Client: The target is the CdiI immunity protein domain-containing protein from Rossellomorea marisflavi.

Target sequence: MNLESKLEMFKYFLECYFNESANYEGLEELVNVFNEEQIDYRIRLYKELTYILNADHIDYAQDFIWIYGKRKMSKDKVYWLIELIQENVKTY

Starting minibinder: SEAEREREEALKRVEAAMEEVKAEKKRVSKRLQKVIAELAAGDESRREELEREKEELKEILKAKGKEFEVLDQRKREIEAQQ

Backbone model:
Amino acid sequence: MNLESKLEMFKYFLECYFNESANYEGLEELVNVFNEEQIDYRIRLYKELTYILNADHIDYAQDFIWIYGKRKMSKDKVYWLIELIQENVKTY
Amino acid sequence: SEAEREREEALKRVEAAMEEVKAEKKRVSKRLQKVIAELAAGDESRREELEREKEELKEILKAKGKEFEVLDQRKREIEAQQ
């Protein structure tokens, strides 16, 4: 199983919700809209992002965000994005 | 086999519908981001109009998310061999 197949919910989030972010208020609000998705999707997104951090896949995530989120992010910004999502997604 | 071909075609149709829903959500999300930016710009004469549009766009995204959920469950059912 490749990394892309392990990150299906992150791909879904990037394709549907994360196209333009000029400030954290806009992105935080989009994560809150994502909280209307079924609980399974929300838990899986959280877990996929945890996997990226634990397995040290930041370089891959950077390319993943470029491909599916259509923006180039520095590694510091990728960490910031993951933290913002994980702080705001409801896994309960 | 005929059964496998029918399953494959049904899967393709569901996946195409899922892509259409995602594309629609992406378009709505882009508009929502613009509305949020305009609200941050602080034009009080347009604030009530923009707040209303923001809530309408959020409701559209919510509805499309439910459409995607239904399609995703149908995809899982097709992938689970009968």
């Amino acid at each position: 199983m490749n990394l892309e197949s392990k990150l299906e919910m992150f791909k879904y989030f990037l394709e549907c919700y994360f196209n333009e972010s000029a400030n954290y208020e806009g992105l935080e609000e989009l994560v809150n809209v994502f909280n209307e998705e079924q609980i399974d999707y929300r838990i899986r997104l959280y877990k996929e992002l945890t996997y990226i951090l634990n397995a040290d896949h930041i370089d891959y995530a950077q390319d993943f965000i470029w491909i599916y989120g259509k923006r180039k992010m520095s590694k510091d910004k990728v960490y910031w994005l993951i933290e913002l999502i994980q702080e705001n997604v409801k896994t309960y | 086999s005929e059964a496998e071909r029918e399953r494959e075609e049904a899967l393709k149709r569901v996946e195409a519908a899922m892509e259409e829903v995602k594309a629609e959500k992406k378009r709505v999300s882009k508009r929502l981001q613009k509305v949020i930016a305009e609200l941050a710009a602080g034009d009080e004469s347009r604030r009530e109009e923009l707040e209303r549009e923001k809530e309408e766009l959020k409701e559209i995204l919510k509805a499309k998310g439910k459409e995607f959920e239904v399609l995703d469950q149908r995809k899982r059912e097709i992938e689970a061999q009968q």

Consultant: Every structure and binding outcome here is a prediction, with no affinity measurements behind it.

Client: On the binder's first helix, Lys22 lies against target Tyr12 and Cys16 and salt-bridges Glu15, while Lys26 touches Glu15 and Asn19. On its second, Lys58 meets target Val33 and pairs with Glu29. Could Lys22→Gln, Lys26→Asp and Lys58→Gln weaken the interaction?

Consultant: Yes, they likely weaken it greatly, and no reliable bound arrangement emerges. Removing positive charges beside target glutamates may be why. The starting design remains our template.

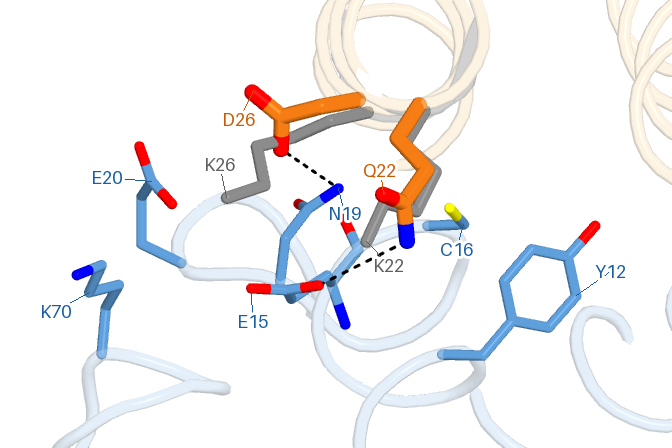
Lys22→Gln and Lys26→Asp near target Tyr12, Glu15, Cys16 and Asn19, with old side chains gray, new ones orange and target residues blue. The close-ups each come from a single predicted structure, whose polar contacts are dashed; the description keeps to bonds found in a majority of the models.

Client: What's Lys22→Arg likely to do to binding, at that bridge to target Glu15?

Consultant: Likely diminish it. Arginine keeps the bridge and the Cys16 contact, but leaves Tyr12 and approaches target Lys11, whose positive charge may repel it.

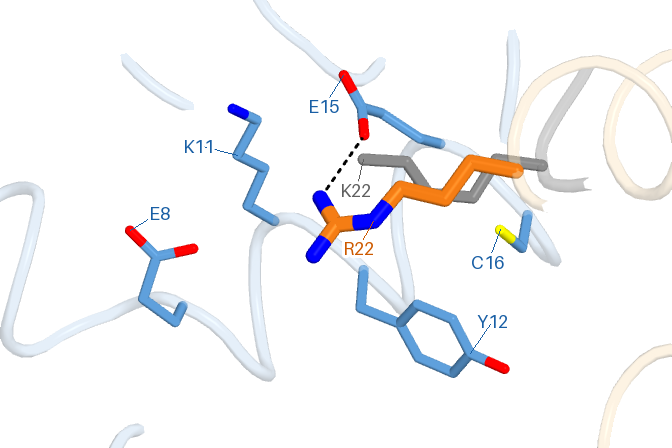
Lys22→Arg beside target Lys11, Tyr12, Glu15 and Cys16.

Client: Binder Lys30, on the first helix, rests against target Glu20. If Lys30→Arg were made, would binding suffer?

Consultant: Yes, predicted binding would suffer. Arginine only grazes the target loop from Asn19 to Ser21. Binder Gln33 gains a backbone hydrogen bond to target Ala22, but lost packing against target Cys16 and Leu30 may outweigh that.

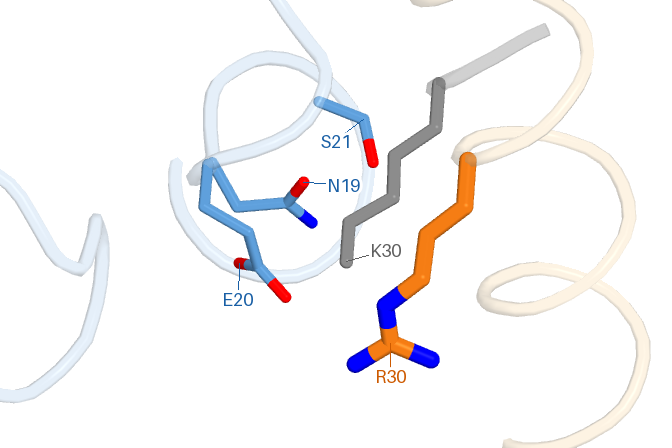
Lys30→Arg beside target Asn19, Glu20 and Ser21.

Client: First-helix Lys25 hydrogen-bonds to target Tyr12 and Tyr17, lies against Cys16 and Tyr17, and salt-bridges Glu37. Binder Lys30 and Gln33 touch target Glu20 and Leu30, respectively. Lys25→Tyr, Lys30→His and Gln33→Tyr: keep or toss?

Consultant: Toss; predicted binding worsens sharply, with no trustworthy placement of the binder. The rings may fit poorly, but this design cannot single out a swap.

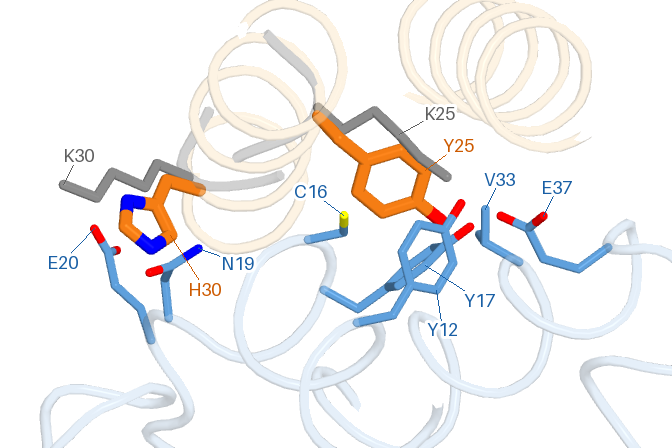
Lys25→Tyr and Lys30→His, overlaid on the template's pose, near target Tyr12, Tyr17, Glu20 and Glu37.

Client: Could Lys58→Arg, where the binder meets target Glu29 and Val33, weaken the interaction?

Consultant: Unlikely; it should stay similar. Arginine preserves the salt bridge and the Val33 contact, so either long, positive side chain seems to serve. The template keeps lysine.

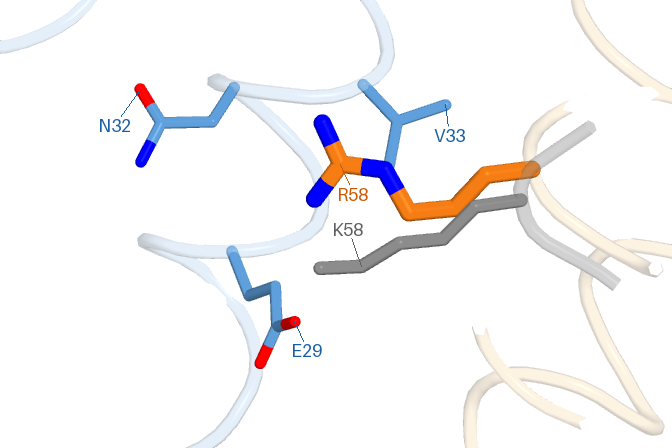
Lys58→Arg beside target Glu29, Asn32 and Val33.

Client: Back at binder Lys22, against target Tyr12, Glu15 and Cys16, what's Lys22→Ala likely to do?

Consultant: Likely diminish binding severely. Alanine makes no lasting contact, and binder Lys58 also loses its bridge to target Glu29. Taken with the arginine design, this suggests that lysine's shape matters along with its charge.

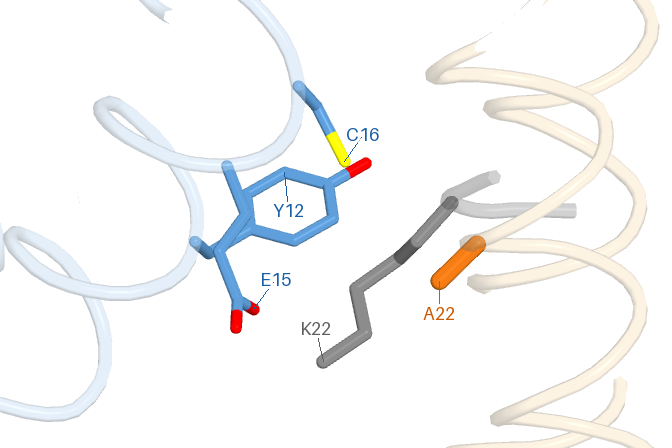
Lys22→Ala beside target Tyr12, Glu15 and Cys16.

Client: On the second helix, Lys54 pairs with target Glu29, and Phe68 sits against target Tyr12 and Tyr41. With Lys54→Arg and Phe68→Tyr, would binding suffer?

Consultant: No, it is expected to hold steady. The salt bridge and both aromatic contacts survive, probably because each swap preserves the relevant chemistry. Neither enters the template.

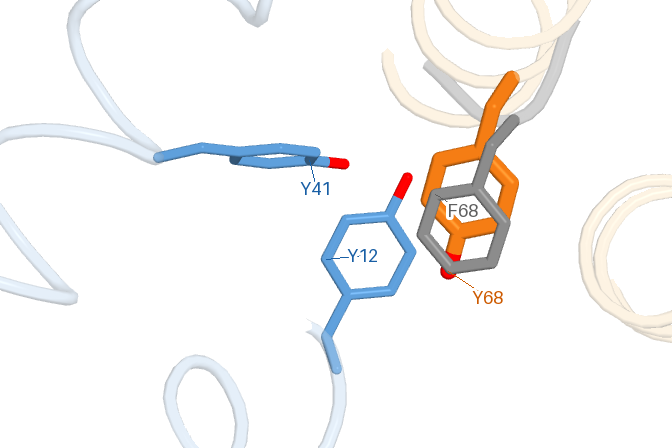
Phe68→Tyr beside target Tyr12 and Tyr41.

Client: Binder Glu69, also on the second helix, leans on target Gln38. Glu69→Ala: keep or toss, binding-wise?

Consultant: Keep; predicted binding improves, and this becomes the template. Alanine only brushes target Gln38 and Tyr41, so contacts don't explain the gain. Shedding a negative charge near an acidic stretch of the target might help.

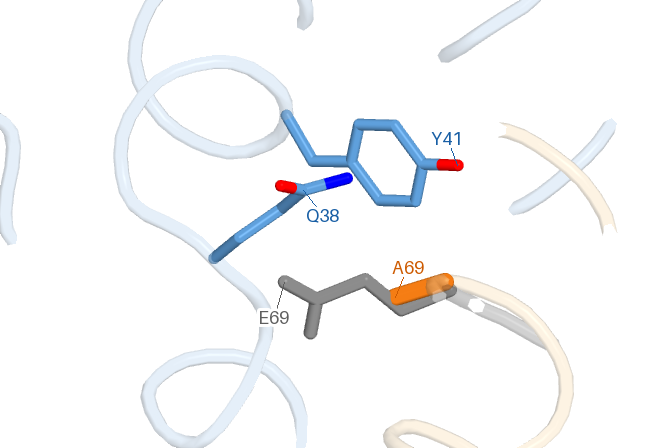
Glu69→Ala beside target Gln38 and Tyr41.

Client: Binder Lys25 still engages target Tyr12, Cys16, Tyr17 and Glu37, while Lys58 holds Glu29 and Val33. Could Lys25→Arg with Lys58→Tyr weaken the interaction?

Consultant: Yes, likely by a lot; no dependable complex is predicted. Arginine's broad tip may not fit, and tyrosine cannot form the Glu29 salt bridge. Either could be responsible.

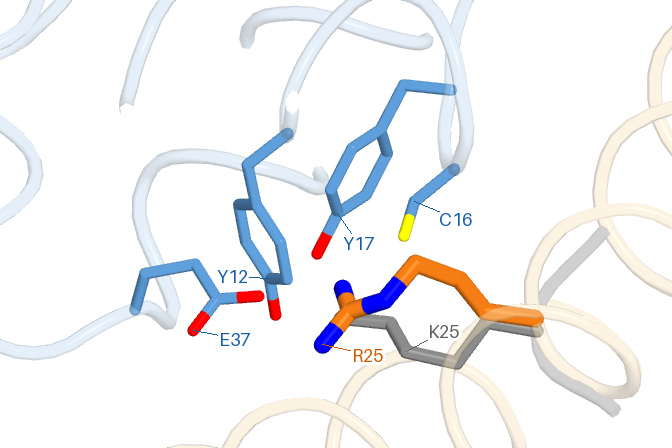
Lys25→Arg, overlaid on the template's pose, near target Tyr12, Cys16, Tyr17 and Glu37.

Client: What's Lys25→Tyr alone likely to do among those same target neighbours?

Consultant: Likely diminish binding drastically. Again the binder finds no convincing position. This swap is harmful by itself, perhaps because a rigid ring cannot fit where the flexible lysine lies.

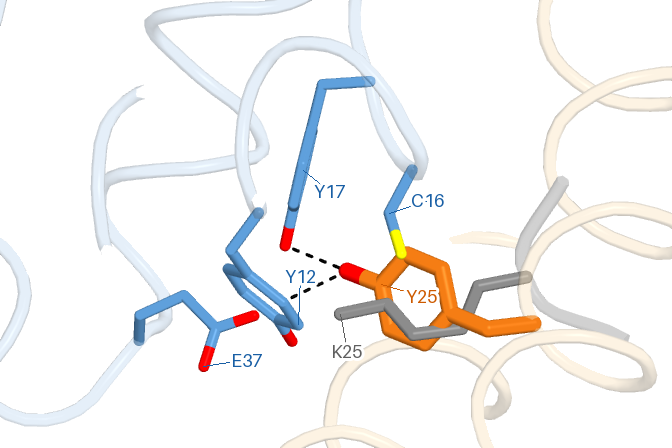
Lys25→Tyr beside target Tyr12, Cys16, Tyr17 and Glu37.

Client: Next to Lys25 and its polar network, binder Lys26 now only skims target Glu15, Cys16 and Asn19. If Lys25→Met and Lys26→Arg were made, would binding suffer?

Consultant: No, modelled binding would actually improve, and both join the template. Met25 gives up the hydrogen bonds and salt bridge but nestles against target Tyr12, Cys16 and Tyr17, while Arg26 rests on Glu15. A flexible, nonpolar chain plausibly suits that aromatic patch, though the swaps share the credit.

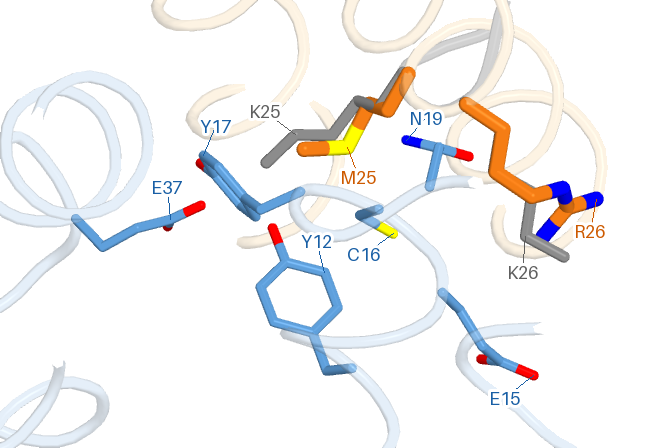
Lys25→Met and Lys26→Arg beside target Tyr12, Glu15, Cys16 and Tyr17.

Client: Second-helix Arg76 sits near another positive charge, target Arg44. Arg76→Ser: keep or toss?

Consultant: Either; predicted binding is essentially unaffected. Serine has no stable target contact, and the repulsion it removes is probably minor. The template retains Arg76.

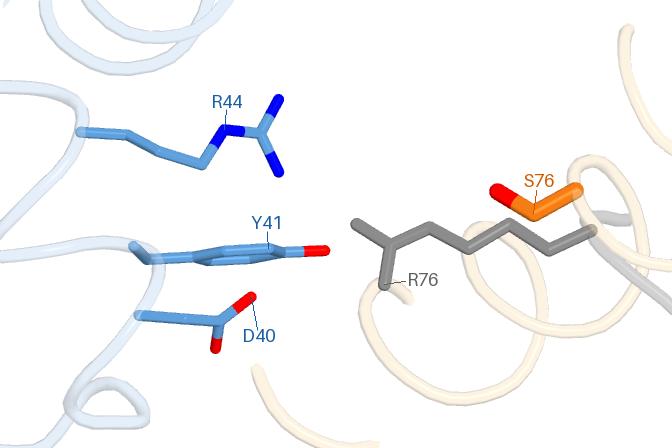
Arg76→Ser near target Asp40, Tyr41 and Arg44.

Client: Binder Met25 covers target Tyr12, Cys16 and Tyr17, and Arg76 remains near Arg44. Could Met25→Gly with Arg76→Met weaken the interaction?

Consultant: Yes, it likely weakens it greatly. Gly25 scarcely reaches Cys16, and Met76 holds on to nothing. Since losing Arg76 is tolerated with serine, glycine is the likelier cause: it leaves the patch bare and may loosen the helix.

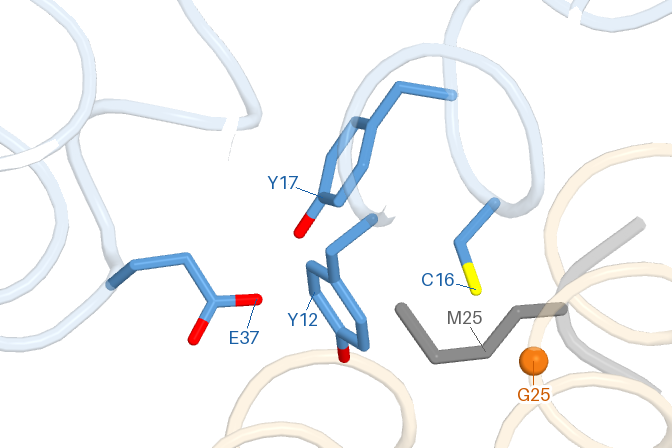
Met25→Gly beside target Tyr12, Cys16 and Tyr17.

Client: First-helix Gln33 touches target Leu30, and second-helix Asp72 hydrogen-bonds to target Tyr41. What are Gln33→Arg and Asp72→Asn likely to do to binding?

Consultant: Likely diminish it sharply. Asn72 keeps the Tyr41 bond, and Arg33 adds hydrogen bonds to target Ser21 and the backbone of Phe18 and Asn23. But it also approaches target Arg71. That repulsion, or losing Asp72's charge, may outweigh the new bonds.

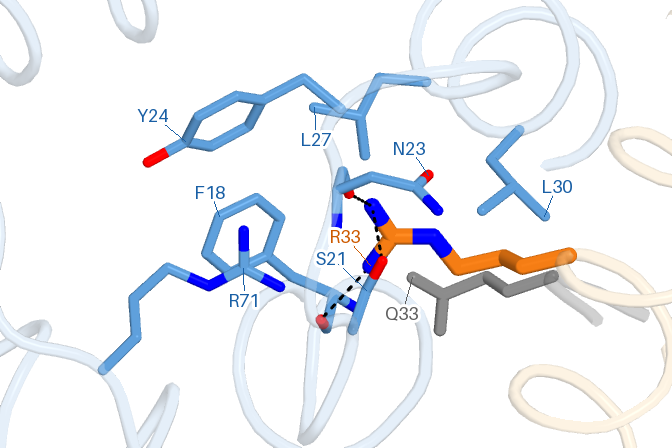
Gln33→Arg among target Phe18, Ser21, Asn23, Leu30 and Arg71.

Client: Binder Gly65, on the second helix, only grazes target Tyr12 and Glu37. If Gly65→Asn were made, would binding suffer?

Consultant: Yes, predicted binding would suffer badly. Asparagine hydrogen-bonds to target Tyr17 and Glu37, while binder Leu32 loses target Leu30. Those contacts don't readily explain so large a drop; the spot may be too tight for this side chain.

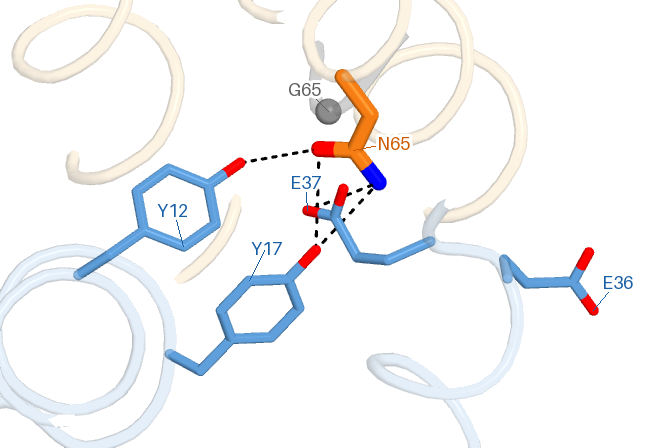
Gly65→Asn beside target Tyr12, Tyr17 and Glu37.

Client: First-helix Ser29 touches target Tyr17 and hydrogen-bonds to Asn19 and the Cys16 backbone. Farther along, binder Ala37 skims target Asn23, and second-helix Lys54 pairs with target Glu29. Ser29→Thr, Ala37→Ser and Lys54→Tyr: keep or toss?

Consultant: Keep; computed binding improves, and all three enter the template. Thr29 retains just the backbone bond, and Ser37 still hardly meets Asn23. Tyr54 trades the salt bridge for a hydrogen bond and lies across target Glu29 and Val33. That broader packing may help, but no swap is isolated.

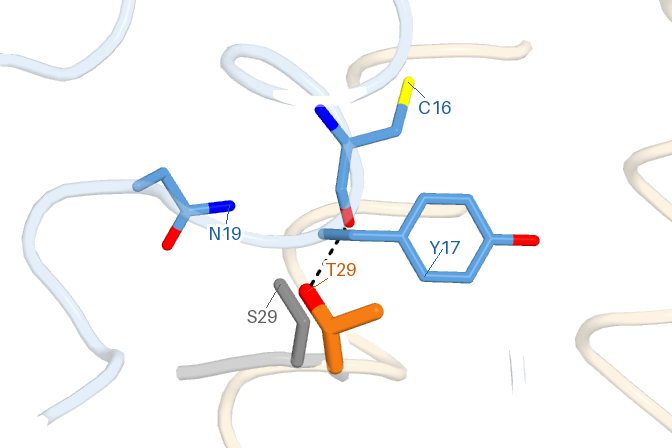
Ser29→Thr beside target Cys16, Tyr17 and Asn19.

Client: Which design comes out best overall?

Consultant: That one, carrying Lys25→Met, Lys26→Arg, Ser29→Thr, Ala37→Ser, Lys54→Tyr and Glu69→Ala. It is predicted to bind far better than the start, with a confidently modelled interface.

Its sequence: SEAEREREEALKRVEAAMEEVKAEMRRVTKRLQKVISELAAGDESRREELEREYEELKEILKAKGKEFAVLDQRKREIEAQQ

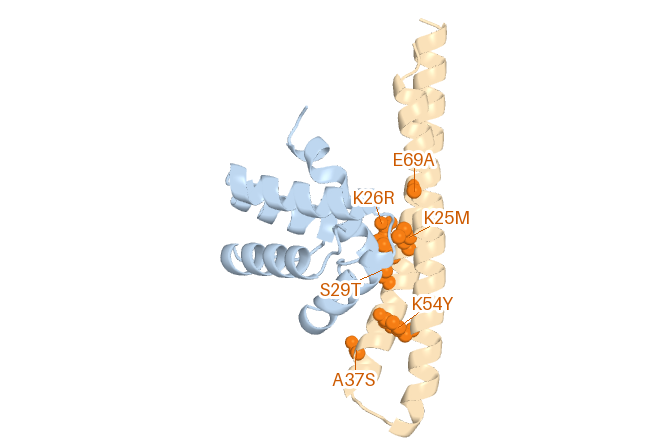
The whole final complex, with the target pale blue, the binder pale orange and side chains that differ from the start as orange spheres.

Client: So what does this target want from a binder?

Consultant: The predictions favor a first helix fitted to target Tyr12, Glu15, Cys16 and Tyr17. That means lysine at binder position 22 to pair with Glu15, and a slender, flexible chain at 25, with methionine doing best alongside Arg26. A small hydroxyl residue at 29 bonds to the target backbone.

On the second helix, they favor Tyr54 against target Glu29 and Val33, at least together with Thr29 and Ser37. Lysine or arginine serves at 58, an aromatic ring at 68 covers target Tyr12 and Tyr41, and alanine beats glutamate at 69.

They argue against alanine or arginine at 22, tyrosine and probably glycine at 25, arginine at 30, asparagine in place of Gly65, and Arg33 combined with Asn72. Extra hydrogen bonds alone do not ensure better predicted binding; how each side chain fits seems to matter more.